Our target is a reverse transcriptase zinc-binding domain-containing protein from Brachypodium distachyon: MAHYPRKDLGDFANYKGRIKVRTVLKKQQILATDECPFGCTASESPTHLALECSCSRLVFQMLGIDVVGVRQIDDLFIHEKTLIAQNKVAACEVVTVAVLWNIWLARNRKVFDDQIISVPMVVRQCSETLKLWCHRLKSKEKLAAQKWLEDWPS

We start from this 93-residue minibinder: DREKASKEFEEAAKKLIEAIASESSDYLKKTAEELLKYAKENEGLGFDEEMFKATKEMLRKRFKGGPDPDALEEIEKRLEAVYEASKELKESR

The site centres on a target helix carrying Ser54, Arg57, Leu58, Gln61 and Met62. Around it lie a loop with Gly64 and Asp66, a nonpolar patch at Val119 and Pro120, and the tail ending in Pro153 and Ser154. The binder meets it with helices 2 and 3.

However plausible they look, all these structures and binding effects are computed, not measured. We compare each mutant with the best design so far, which we call the template.

## Mutant 1: M58I and K61W

Here's what M58I and K61W do to this binder: they sharply lower its predicted affinity. In helix 3, Met58 only grazes the target's Met62 and Pro153, while Lys61 lies against target Asp151 and hydrogen-bonds to the Trp152 backbone. The mutant has no reliable pose. A bulky tryptophan may fit poorly along that polar tail.

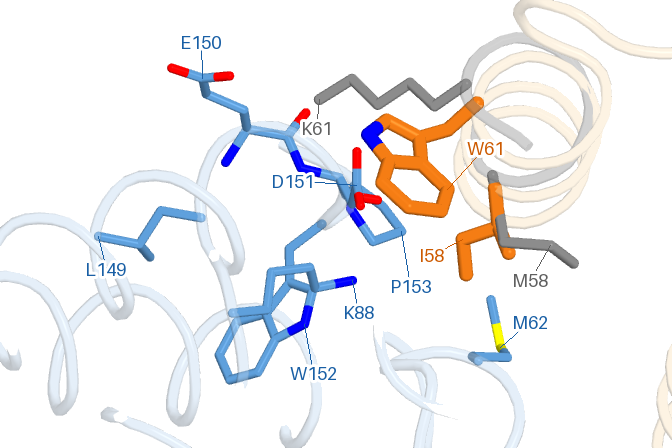
K61W and M58I near target Met62, Asp151, Trp152 and Pro153, with old side chains gray, new ones orange and target residues blue. These views use one predicted model apiece and draw its polar contacts as dashes; the discussion ignores those that don't recur across predictions.

## Mutant 2: E34V and K37Q

For E34V with K37Q, the affinity prediction is an improvement over the template. In helix 2, Val34 gives up glutamate's salt bridge to target Arg57, but still touches Arg57 and Gln61 and adds Leu58. Gln37 makes no lasting contact, yet removes a positive charge near Arg57. Better nonpolar packing and less repulsion could both contribute. This becomes our template.

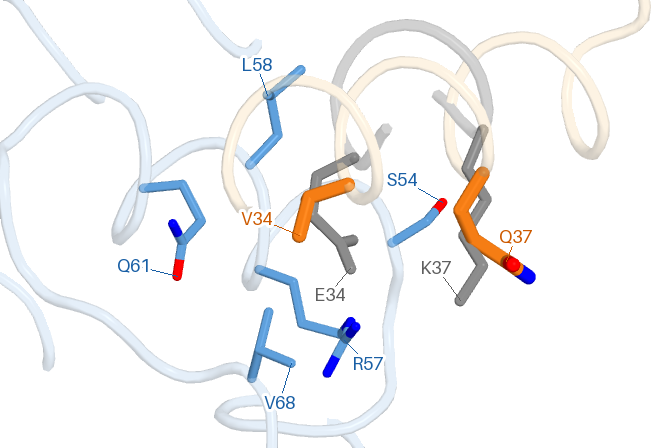
E34V and K37Q beside target Arg57, Leu58 and Gln61.

## Mutant 3: Y38F and E50L

The binder with Y38F and E50L should bind far less avidly than the template. Tyr38, in helix 2, covers the target's Ser54, Cys55, Leu58 and Val119. Glu50, in helix 3, rests on target Pro120 and pairs with Arg124. We remove a hydroxyl and a salt bridge together, and with no dependable pose we cannot separate their effects.

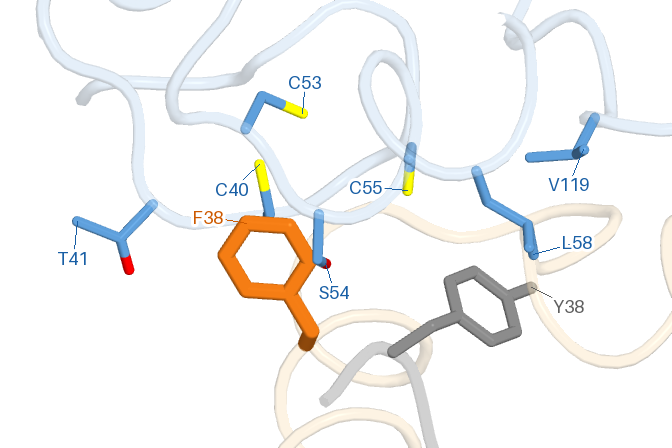
Y38F facing target Ser54, Cys55, Leu58 and Val119.

## Mutant 4: M51R and E57A

M51R and E57A cut the predicted affinity steeply, leaving no convincing complex. Both sit in helix 3. Met51 nestles among the target's Leu58, Val119 and Pro120, where a charge is probably unwelcome. Alanine also lacks the carboxylate with which Glu57 hydrogen-bonds to target Ser154.

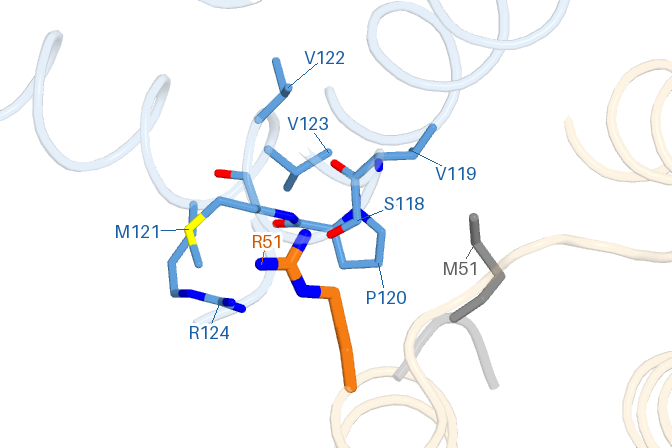
M51R near target Val119, Pro120 and Arg124.

## Mutant 5: V34L and Y38F

With V34L and Y38F, the forecast is a large decline in affinity. Leu34 keeps the target's Arg57 and Gln61 but loses Leu58. Phe38 keeps only Cys55, letting go of Ser54, Leu58 and Val119. Both mutants with Y38F fare badly, which suggests the hydroxyl matters, although each carries another replacement.

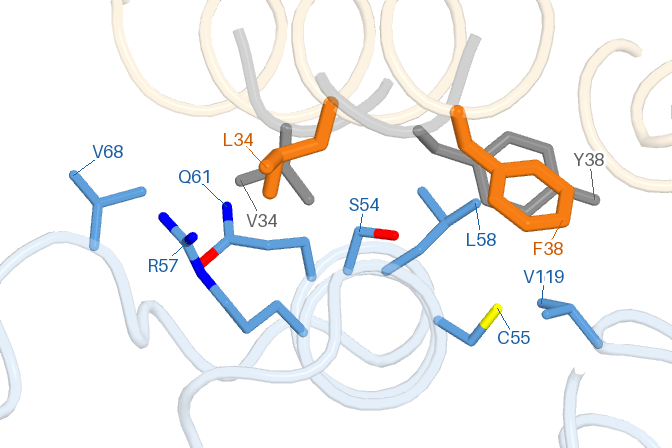
V34L and Y38F around target Cys55, Arg57, Leu58 and Gln61.

## Mutant 6: V34K and L35F

We expect the binder with V34K and L35F to bind much more weakly than the template. Val34 and its neighbour Leu35 both lean on target Leu58, and the mutant finds no settled position. Lysine may be repelled by target Arg57, and phenylalanine may crowd the helix.

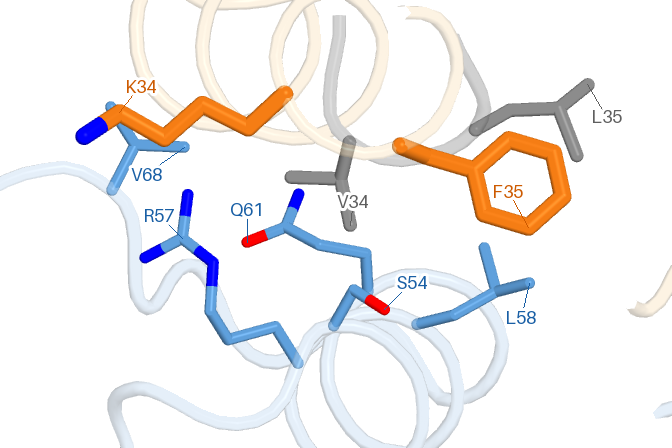
V34K and L35F opposite target Arg57, Leu58 and Gln61.

## Mutant 7: E57D and R62K

Here's what E57D and R62K do: they lower the predicted affinity. The shorter Asp57 keeps target Pro153 and the hydrogen bond to the Ser154 backbone, but loses the other Ser154 contacts. In helix 3, Arg62 sits near the like-charged target Lys88, whereas Lys62 has no steady partner. The binder's Gln37 gains contacts with target Ser54 and Arg57, apparently too little to compensate.

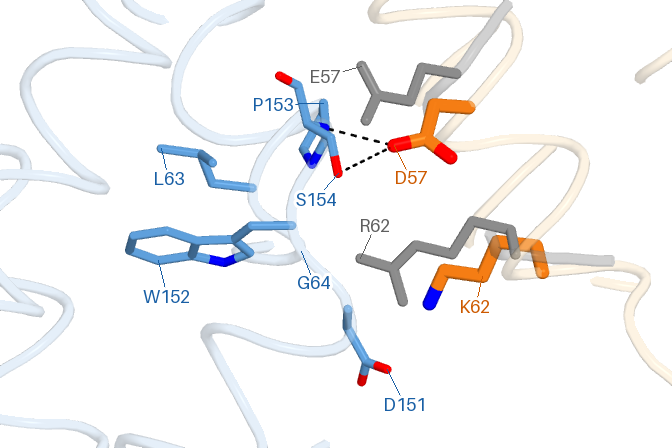
E57D and R62K by target Asp151, Pro153 and Ser154.

## Mutant 8: K61L and R62D

The affinity prediction for K61L with R62D falls far below the template's, with no trustworthy pose. Leucine's side chain cannot make Lys61's hydrogen bond to the target's Trp152 backbone. Asp62 removes the like-charge pairing with target Lys88, but may bring an acid too near Asp151.

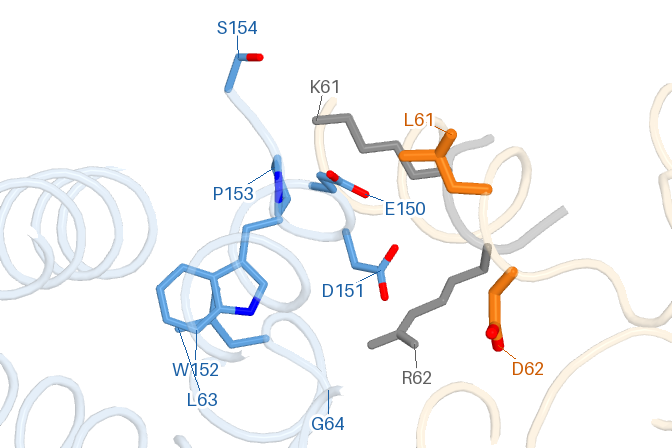
K61L and R62D alongside target Glu150, Asp151 and Trp152.

## Mutant 9: Y27E and E50F

The binder with Y27E and E50F should hold the target far less tightly, and its placement is uncertain. Tyr27, in helix 2, lies on the target's Gln61, Gly64 and Asp66 and hydrogen-bonds to the backbone of the first two. Glutamate removes that ring and probably repels Asp66. Phe50, meanwhile, cannot pair with target Arg124.

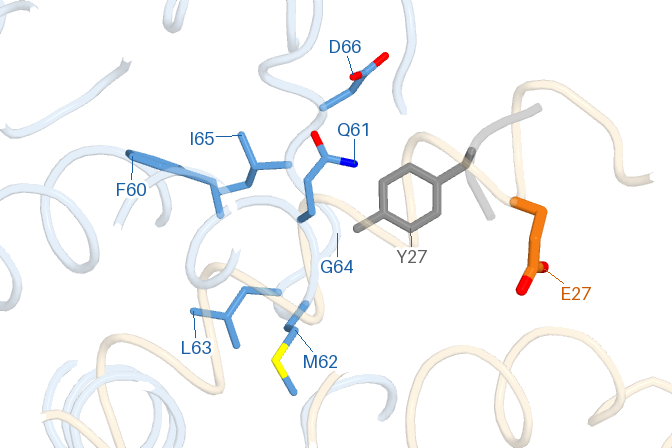
Y27E against target Gln61, Gly64 and Asp66.

## Mutant 10: Y27F and N42R

Y27F and N42R raise the predicted affinity. Phe27 loses tyrosine's hydrogen bonds but keeps its packing and adds target Ile65, so the ring seems to matter more than the hydroxyl. In helix 2, Asn42 only brushes target Ser54, while the longer Arg42 hydrogen-bonds to the backbone of the target's Phe38. We carry both forward in the new template.

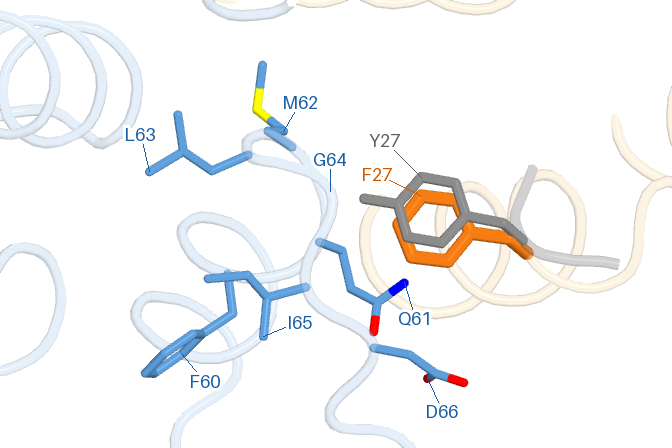
Y27F against target Gln61, Gly64, Ile65 and Asp66.

## Mutant 11: Y38R and R42L

For Y38R with R42L, the computed result is a steep drop in affinity and no credible pose. Arginine puts a flexible, charged chain where the Tyr38 ring covers target Leu58 and Val119. Leucine gives up Arg42's hydrogen bond to the target backbone. Either loss could be responsible.

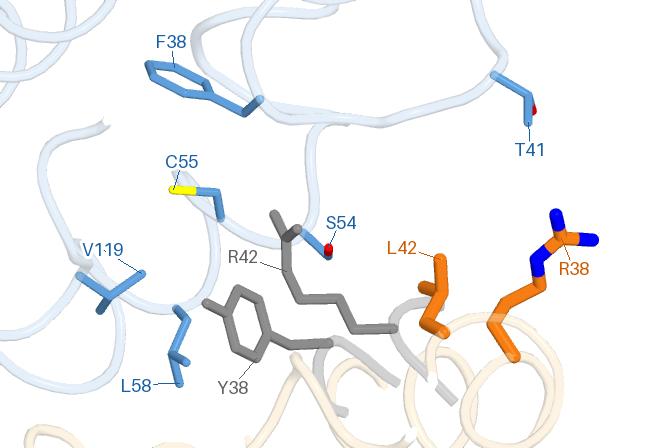
Y38R and R42L near target Phe38, Ser54, Leu58 and Val119.

## Mutant 12: K30L and M58W

The binder with K30L and M58W should bind much less avidly than the template. Lys30, in helix 2, forms a salt bridge with target Asp66 and touches Val68, while Met58 now rests on target Met62. Leucine cannot pair with the acid, and tryptophan may be too large. No clear pose emerges to tell us more.

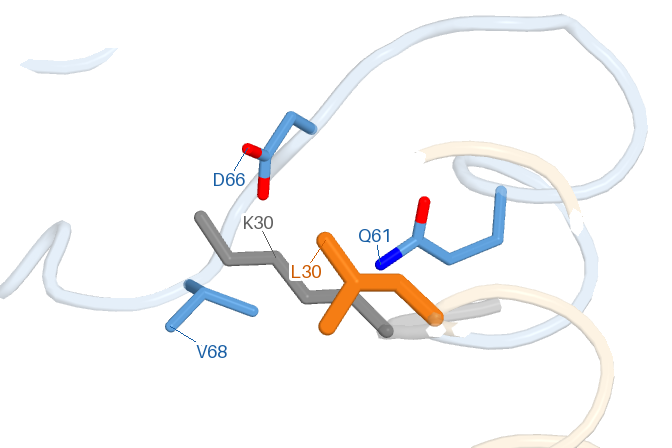
K30L next to target Asp66 and Val68.

## Mutant 13: T31S and A54L

Here's what T31S and A54L do to the binder: they increase its predicted affinity. In helix 2, Ser31 keeps threonine's hydrogen bond to target Gln61, though not its packing. In helix 3, Ala54 touches only target Pro120, but Leu54 also reaches Val123 and Pro153, plausibly filling a nonpolar gap. The binder's Thr55 now meets target Met62, and Lys61 adds a hydrogen bond to the target's Glu150 backbone. This pair joins the template.

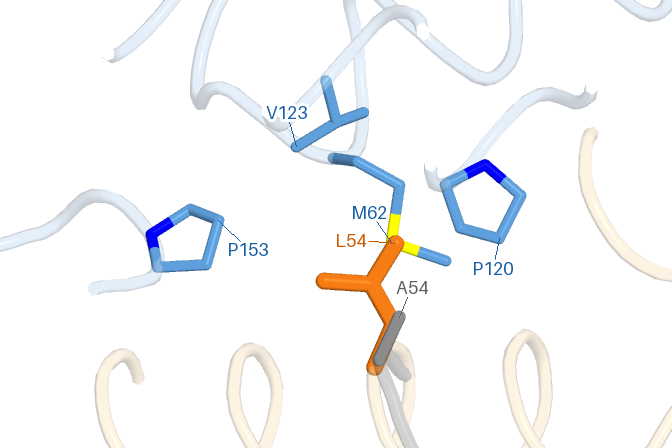
A54L among target Met62, Pro120, Val123 and Pro153.

## Mutant 14: M51P and T55V

With M51P and T55V, predicted affinity falls a long way, and the complex is poorly defined. Proline removes Met51's reach toward target Leu58, Val119 and Pro120 and may kink helix 3. Swapping Thr55 for valine beside target Met62 looks milder, but we never see it alone.

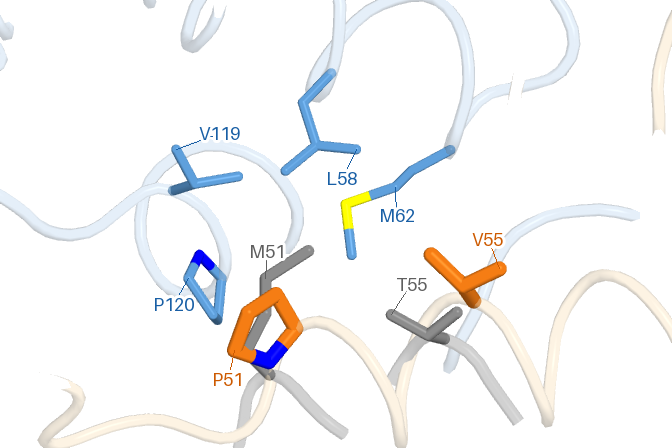
M51P and T55V facing target Leu58, Met62, Val119 and Pro120.

## Mutant 15: A13G and S86A

The binder with A13G and S86A should bind about as avidly as the template. These positions, in helices 1 and 4, have no steady target contact before or after. The binder's Met51 picks up target Met62 without evident benefit, and we keep the template.

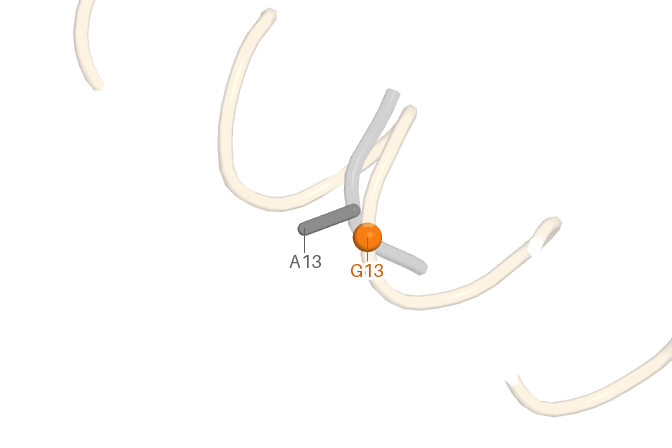
A13G, with no target residue near enough to draw.

## Mutant 16: E41K and E57P

E41K and E57P greatly reduce the predicted affinity, and no firm pose remains. Glu41, in helix 2, hydrogen-bonds to target Ser54, and lysine reverses its charge. Glu57 by now touches only target Pro153, so a proline there may do its harm by distorting helix 3.

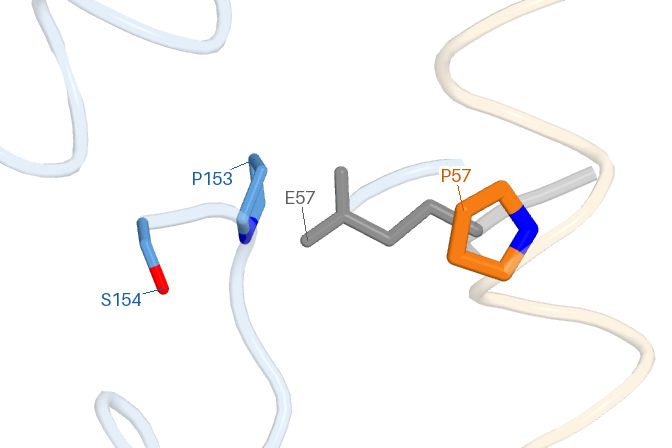
E57P beside target Pro153 and Ser154.

## Mutant 17: V34I and E57D

For V34I with E57D, we see essentially no change in predicted affinity. Ile34 touches the same target residues as valine, namely Arg57, Leu58 and Gln61, and Asp57 keeps target Pro153. The binder's Met51 gains target Met62, while Arg62 loses a hydrogen bond to that residue's backbone. Unlike in mutant 7, Glu57 has no Ser154 bonds to lose, which may be why shortening it is tolerated. The template stays.

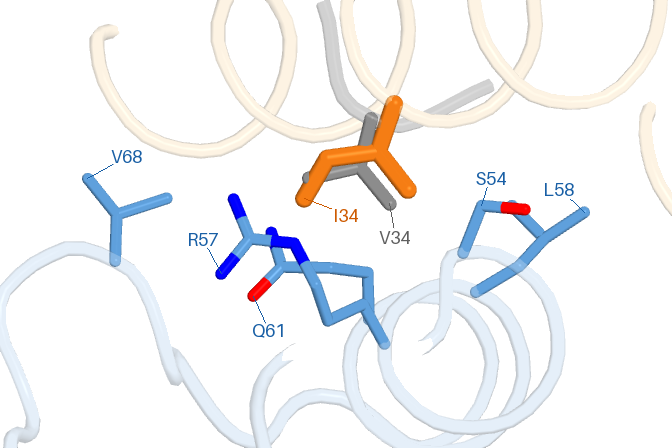
V34I beside target Arg57, Leu58 and Gln61.

## What the target wants

The best design is mutant 13, carrying Y27F, T31S, E34V, K37Q, N42R and A54L: DREKASKEFEEAAKKLIEAIASESSDFLKKSAEVLLQYAKEREGLGFDEEMFKLTKEMLRKRFKGGPDPDALEEIEKRLEAVYEASKELKESR

Its modelled interface is confident, and its predicted binding is far better than the starting design's.

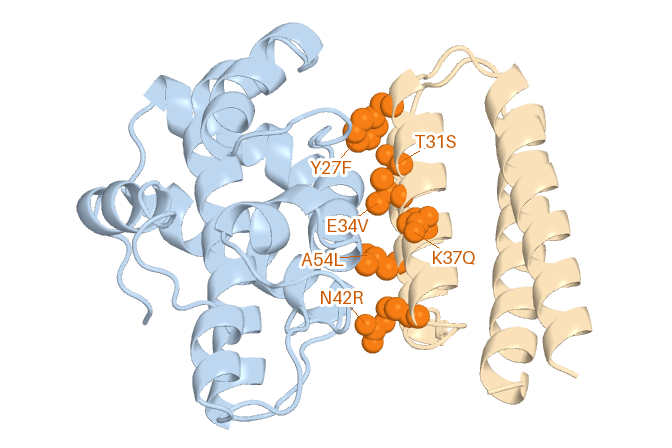
The whole final complex, with the target pale blue, the binder pale orange and side chains that differ from the start as orange spheres.

Since the replacements come in pairs, our lessons about single positions are inferences. The predictions favor a nonpolar core over the target's Leu58, Met62, Val119, Pro120 and Val123. The binder supplies it with valine or isoleucine at 34, leucine at 35 and 54, tyrosine at 38, and methionine at 51 and 58. An aromatic ring at binder position 27 covers the target loop around Gly64.

Around that core, they favor matched polar partners: binder Lys30 for target Asp66, Ser31 for Gln61, Glu41 for Ser54, and Arg42, Lys61 and Arg62 for the target's backbone. They also favor a neutral residue at binder position 37 and keeping the acids at 50 and 57.

They argue against charges in the core, positive charge near target Arg57, acid near target Asp66, and prolines in helix 3. They also discourage tryptophan at binder positions 58 and 61, and losing the hydroxyl of Tyr38.